Target: 4-vinyl reductase 4VR domain-containing protein, from Thermofilum sp.

Target sequence: MWVANAKERWMNFYQVYLASLVARLRGPQAGALREASEGAGRDLASYVGHLGMVAADVEDALALLNAAMGVADHLRVSVEGNVLEVRIHKPTCRMCPSVLNGGGQPTRECPLYGLVKGFLEGHGAASLEYAGLEPADGGEGCVLRYKLLAARLPRAAQAARAR

Starting binder, a 79-residue minibinder: MIEEVKKEAKKARKEAEKEDSELSWKTLFRIMLKFKKKLYKSDEYDPYEKDELEGKFFNIFKREASEYLRRRRRRRRRR

Backbone model:
Amino acid sequence: MWVANAKERWMNFYQVYLASLVARLRGPQAGALREASEGAGRDLASYVGHLGMVAADVEDALALLNAAMGVADHLRVSVEGNVLEVRIHKPTCRMCPSVLNGGGQPTRECPLYGLVKGFLEGHGAASLEYAGLEPADGGEGCVLRYKLLAARLPRAAQAARAR
Amino acid sequence: MIEEVKKEAKKARKEAEKEDSELSWKTLFRIMLKFKKKLYKSDEYDPYEKDELEGKFFNIFKREASEYLRRRRRRRRRR
């Protein structure tokens, strides 16, 4: 079952390893996972910066992260008020530990929640506070929410926020 | 497949240069995803080959993004 799900998502060996590792960090380790993932995100930002890779705004930085890590087919970015939402297409998410449990249910121990914050802050695209991780779209998506303290935003999002 | 990826990545850089517009990671990722899906559907490659090719795809796009930034800096320095 889980092998078929992993194959349908085209998970590479590193993604299987990461998803497996996270799946085994349950319960009281959720805070530690988030903190460790945030640190890893900052390390990744430092690494891509050293490679000379630059993103123009938050949406582009998430596209860079997705290109580098192969997270999912779609990451949608939106800003409503002072909240940044990152919506992930769960059926193609290659970092999801729930693949090992037969898929379908979001996990509260998502490595992307911390990873995204660490990466965006480390890359200089935003300054964020955690604001919630929730299932979406009837289980077909995950929404990562962050309070925006500062950001380099796409023009459409800048115009909406200036109101 | 690698040569097709190189062609498409270079085309995207040249179009951005011609339009004097940004070469975004959103654009590069879209092209990369197209080729990853073609690779996924192919029967010509075993899993190890597919992992290797995915890495090569990313390196091709990294190279073109770096080249775009280098050329843009030269154009702006002439001012």

Every structure and binding effect described here is computed, not measured.

Step 1 makes a single substitution in the binder's second helix, L33Y. It is predicted to destabilize the complex, and the starting design remains the running best. In that design L33 packs against the target's loop residue D73. With tyrosine there, the model gives no pose firm enough to read contacts from. Tyrosine is much bulkier than leucine and carries a hydroxyl, so a poorer fit is a plausible, unproven reason.

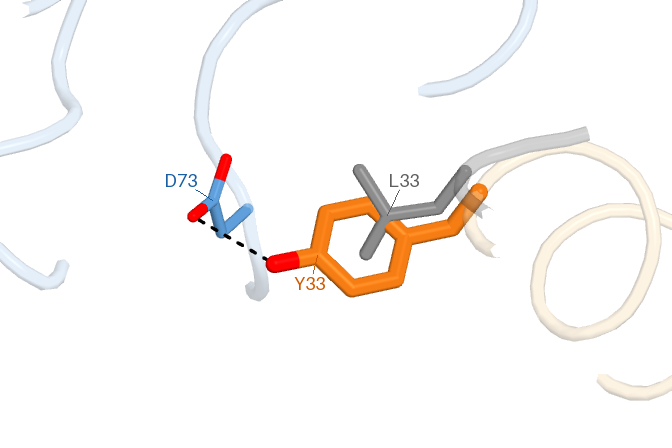
Close-up of L33Y beside the target's D73, with the old side chain in gray, the new one in orange and the target's residues in blue. Here and below, any dashes link polar atoms that lie close in one sampled model; a bond that most other predictions lack is treated as absent in the text.

Step 2 pairs F29I in helix 2 with F58Y in helix 3. Computed binding goes down by a large margin, so neither is kept. In the running best, F29 lies against the target's N66 and A67, while F58 covers M53, A67 and A68. The variant's contacts can't be read with confidence. One substitution removes an aromatic ring and the other adds a polar hydroxyl facing a mostly nonpolar patch; either might contribute, and the pair doesn't separate them.

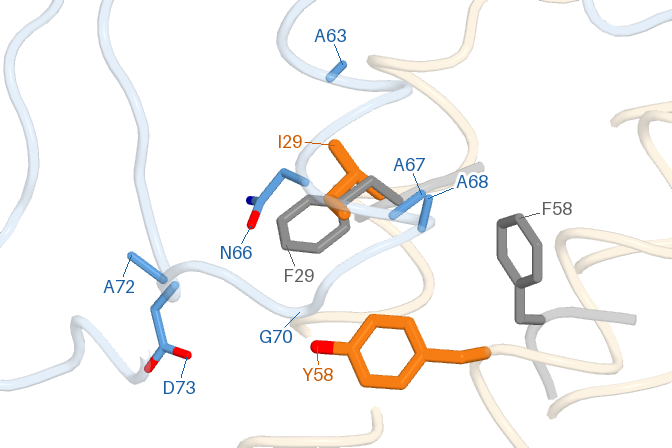
Close-up of F29I and F58Y with target residues including N66, A67, A68 and D73.

Step 3 combines F29L and L33N, both in helix 2. The pair ranks lower than the running best, which stays unchanged. The original side chains meet N66 and A67 (F29) and D73 (L33) on the target; the replacements have no reliably modelled contacts. Leucine is smaller than phenylalanine and asparagine is more polar than leucine, so lost nonpolar contact is a likely reason, though the shares can't be divided.

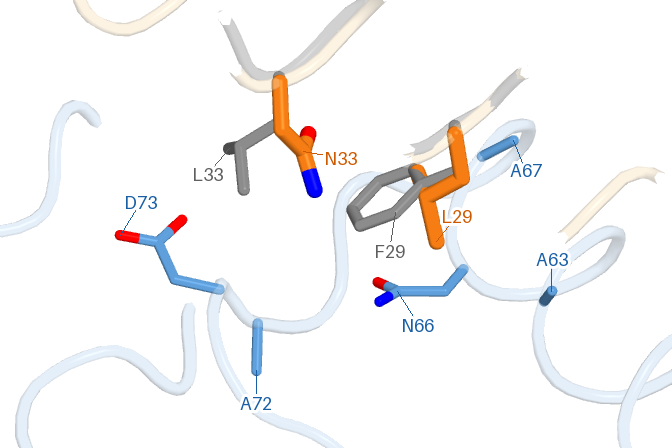
Close-up of F29L and L33N with target residues including N66, A67 and D73.

Step 4 brings W25H together with L33N. The predicted loss is large, and the running best stands. W25, in helix 2, has the broadest contact of any binder residue: it packs on the target's M53, D60, A63, L64 and A67, and its side chain hydrogen-bonds to the backbone of V54. Its own backbone also bonds to D60. Histidine is smaller and more polar, which probably suits this largely nonpolar surface less well. No dependable pose shows what H25 does, and L33N changes at the same time.

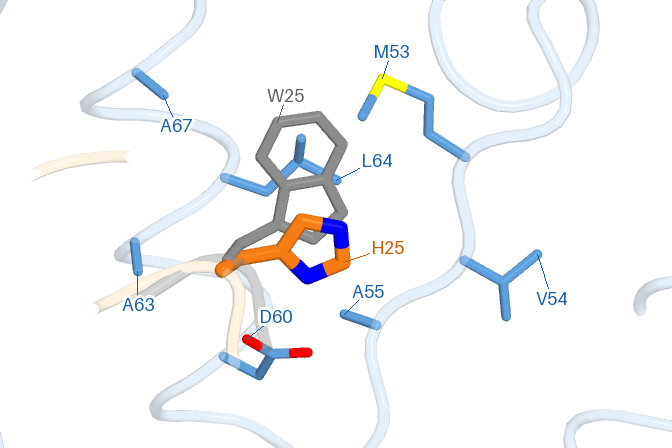
Close-up of W25H with target residues including M53, V54, D60, L64 and A67.

Step 5 is S24A, in the loop just before helix 2, with L33M. This pair is far inferior by the score and is dropped. S24 only grazes the target's D60, while L33 rests on D73. Methionine is nonpolar like leucine, and the original contacts are modest, so they don't explain so large a predicted drop. The variant's own contacts are too uncertain to help.

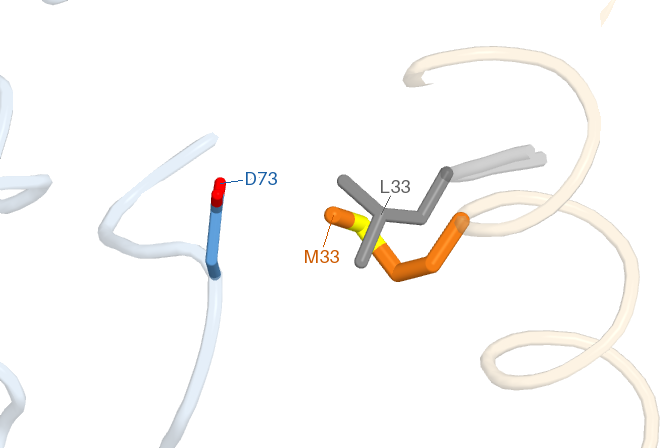
Close-up of L33M beside the target's D73.

Step 6 joins F29Y and Y40Q, both in helix 2. The pair is predicted to stabilize the complex, and both substitutions carry forward. Y29 keeps the packing on the target's N66 and A67 and adds side-chain hydrogen bonds to N66 and to the backbone of A72 and D73. Q40 still packs on W10, as Y40 does. Elsewhere, the binder's D51 loses its packing on N12. Tyrosine retains the aromatic ring while adding a polar group, a likely source of the gain, but Y40Q is not tested apart from it.

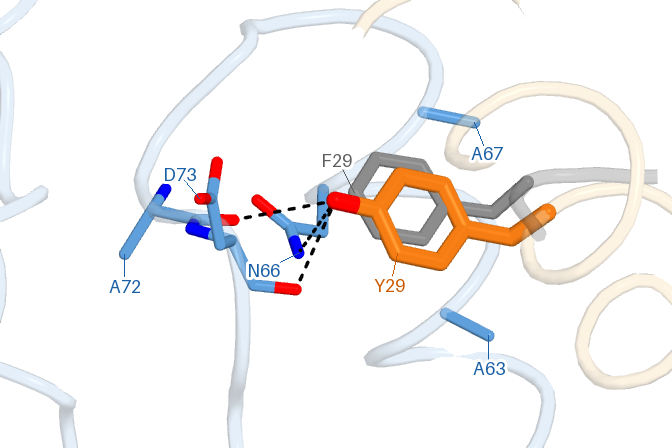
Close-up of F29Y with target residues including N66, A67, A72 and D73.

Step 7 places L33M alongside D51R, the latter in helix 3. The result ranks lower than the new running best, so both are discarded. M33 keeps packing on the target's D73. D51, which had only brushed N12, becomes an arginine with no lasting contact, and the binder's W25 loses its packing on M53. That last loss may matter, but the contacts don't show which substitution causes it.

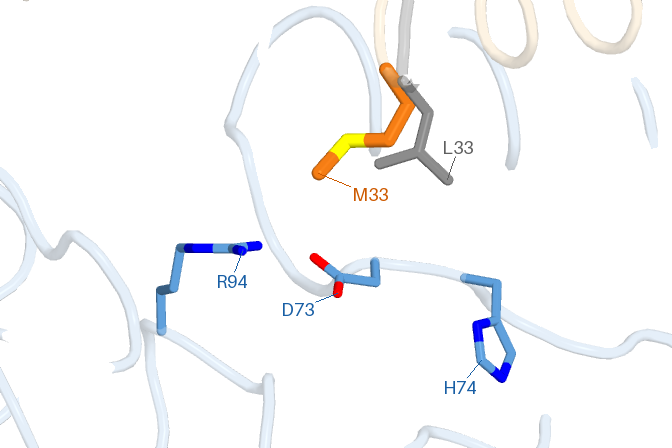
Close-up of L33M with the target's D73, H74 and R94.

Step 8 sets L33M beside L69A near the end of helix 3. Computed binding goes down, and the running best is unchanged. M33 again holds its contact with D73, whereas A69 gives up the packing that L69 makes on the target's V54. D51 regains contact with N12, evidently without making up the difference. Alanine's small side chain probably leaves V54 less well covered, though L33M could also contribute.

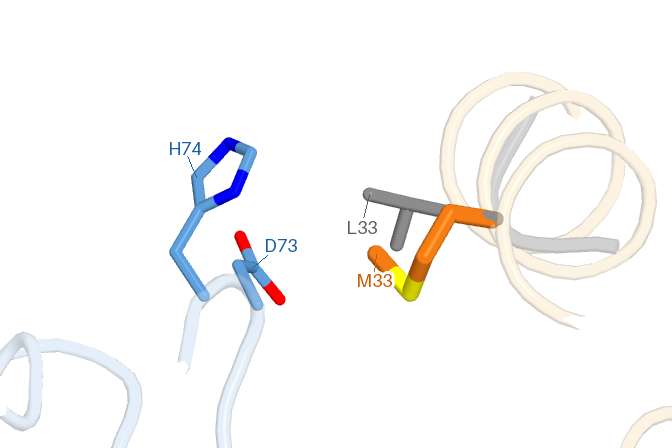
Close-up of L33M with the target's D73 and H74.

Step 9 changes two aromatic positions at once, Y29R and F58H. The pair is predicted to destabilize the complex severely and goes no further. Y29 had supplied packing on N66 and A67 plus hydrogen bonds to N66 and the backbone of A72 and D73; F58 had covered M53, A67 and A68. The new contacts can't be assigned with confidence. Arginine is charged and histidine is more polar than phenylalanine, so both seem less suited to packing on this surface.

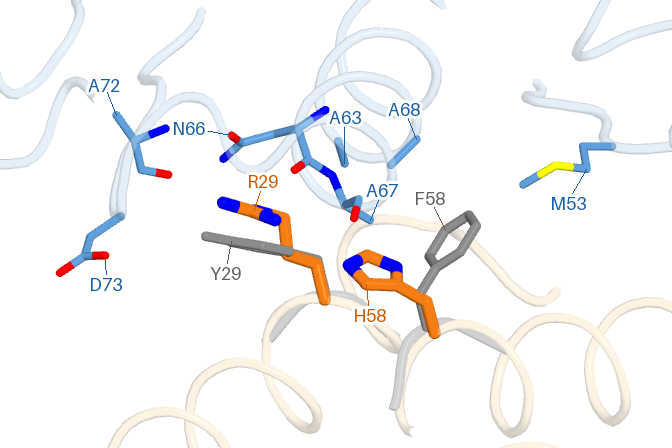
Close-up of Y29R and F58H, with the variant laid onto the earlier design's pose, near target residues including M53, N66, A67 and D73.

Step 10 couples M32Y in helix 2 with K50R in helix 3. It ranks far lower, leaving the running best in place. M32 packs on the target's A67 and K50 on W10. K50R preserves the positive charge, so charge loss isn't the explanation there; tyrosine's bulk beside A67 may be a problem. Without a trustworthy pose, that remains a guess.

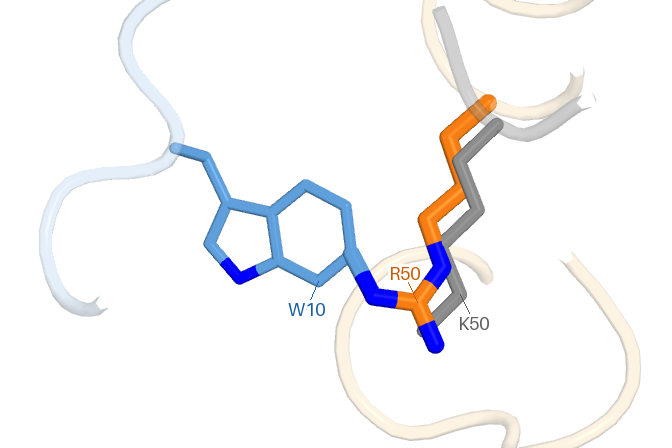
Close-up of K50R beside the target's W10.

Step 11 comprises F58A and K62S, both in helix 3. The predicted loss is again large, and neither is kept. F58 packs on M53, A67 and A68, and K62 also packs on M53. Both replacements are much smaller, so this part of the target is probably left less covered, although the variant's actual contacts are unclear.

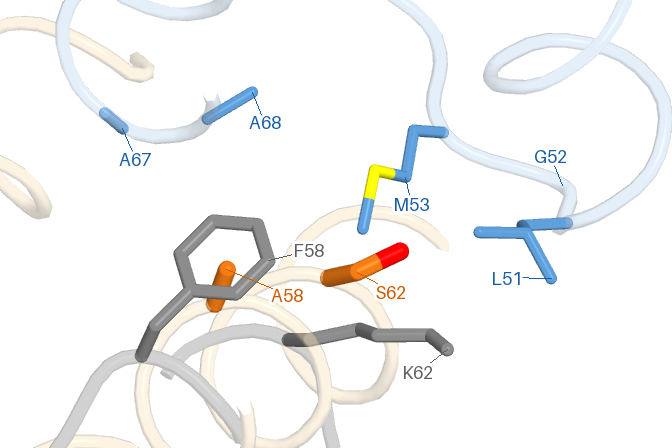
Close-up of F58A and K62S with target residues including M53, A67 and A68.

Step 12 is a lone substitution, S66L in helix 3. It is superior by the score and joins the running best. S66 has no steady contact with the target, whereas L66 packs on G52 and M53, and the binder's F58 gains contact with L64. Because nothing else changes, the predicted gain belongs to S66L; added nonpolar contact is the likely reason.

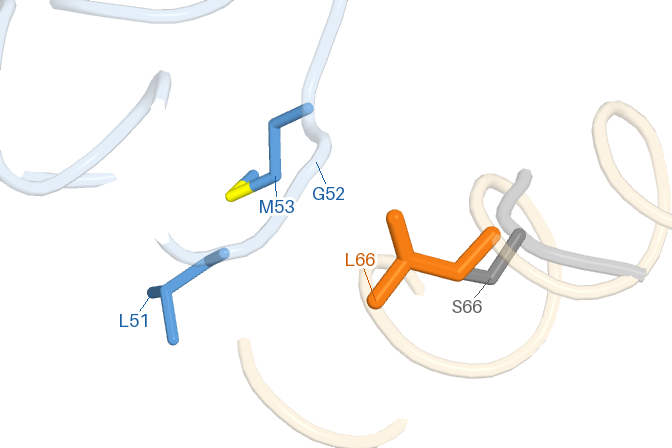
Close-up of S66L with the target's L51, G52 and M53.

Step 13 unites M32Q and K36R in helix 2. Computed binding goes up, and both are retained. Q32 still packs on the target's A67 and adds a side-chain hydrogen bond to that residue's backbone. R36 gains a salt bridge with D73, though it stays near the like-charged R94, as K36 had. These new polar contacts plausibly help, but their separate effects are unknown.

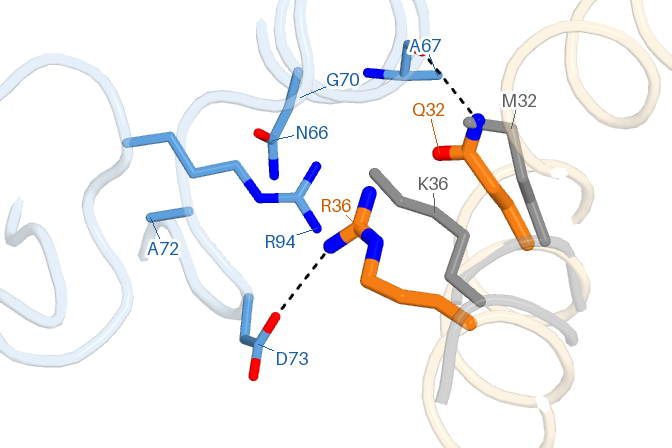
Close-up of M32Q and K36R with target residues including A67, D73 and R94.

Step 14 puts S24T in the loop and E54M in helix 3. The pair ranks higher and becomes part of the running best. T24 still only skims D60. M54 gives up E54's salt bridge with the target's R94 but packs on W10, where the binder's R36 and L39 also gain contact. R36 loses its salt bridge with D73. Greater coverage of W10 may outweigh the lost charge pairs, an inference the combined result can't prove.

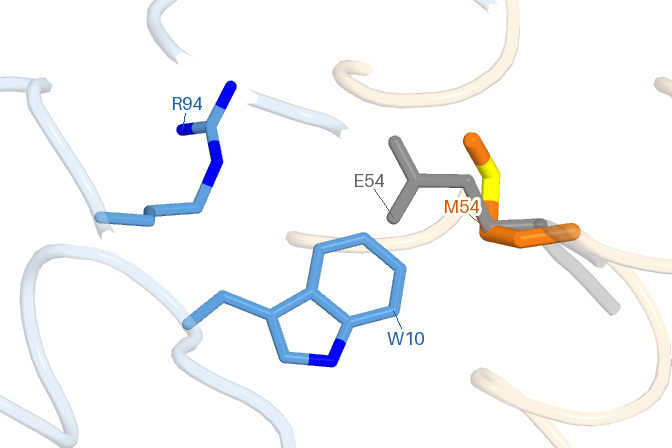
Close-up of E54M with the target's W10 and R94.

Step 15 links P47F and F58L in helix 3. Despite a new contact, the pair is far inferior by the score and is rejected. F47 packs on the target's W10, where P47 had no steady contact. L58, however, only just reaches A67, in place of F58's packing on M53, A67 and A68, and L69 loses V54. Leucine's smaller, nonaromatic side chain probably covers less of the patch.

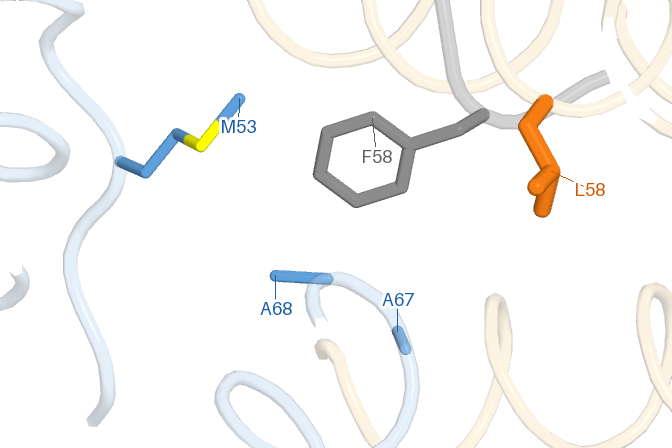
Close-up of F58L with the target's M53, A67 and A68.

Step 16 has P47F again, now with K62N. A large predicted loss follows, and the running best stays put. F47 once more packs on W10, but N62 makes no steady contact where K62 had packed on M53. Asparagine's shorter side chain may explain that missing contact; the cost of P47F itself remains unresolved.

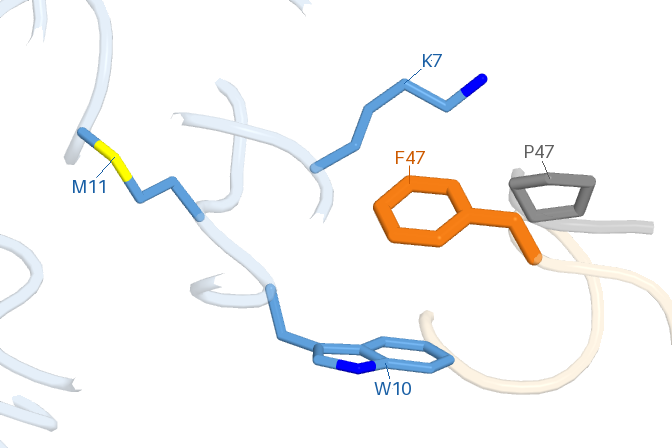
Close-up of P47F near the target's K7, W10 and M11, with the old binder laid onto the new pose.

The overall best is therefore the design reached at step 14, carrying S24T, F29Y, M32Q, K36R, Y40Q, E54M and S66L. It is predicted to bind far better than the start.

Best design: MIEEVKKEAKKARKEAEKEDSELTWKTLYRIQLKFRKKLQKSDEYDPYEKDELMGKFFNIFKREALEYLRRRRRRRRRR

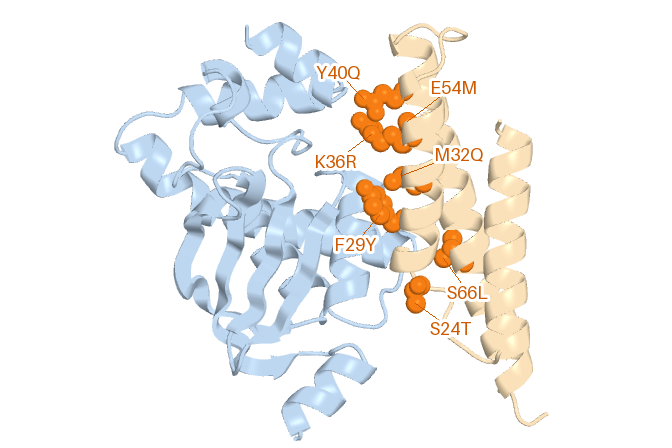
The whole complex, with the target in pale blue, the binder in pale orange and side chains that differ from the start shown as orange spheres.

The predictions favor a binder that covers the target's nonpolar helical surface and the neighboring M53 loop while meeting nearby polar groups. At position 25, keep the large aromatic tryptophan; histidine appears only in a much worse pair. Position 29 seems to want an aromatic ring with a polar tip: tyrosine is in a winning pair, while isoleucine, leucine and arginine appear only in losing ones. Position 58 favors phenylalanine, since every pair containing tyrosine, histidine, alanine or leucine there falls far behind.

Leucine is the safest choice at 33. Tyrosine loses on its own, and asparagine and methionine lose in every combination, even when methionine keeps its contact with D73. At 32, glutamine can bond to A67's backbone and appears in a better pair, unlike tyrosine. Leucine at 66 has the clearest support, having been tested alone. Losses also accompany trimming K62 or L69, so their contacts with M53 and V54 look worth keeping.

Around the target's W10, the best design gathers R36, L39, Q40, K50 and M54. Yet packing there is not enough: P47F adds it in two pairs that both fare much worse, each also weakening contact with M53. The advice is to extend coverage without giving up the central contacts, and to treat lessons from paired substitutions as provisional.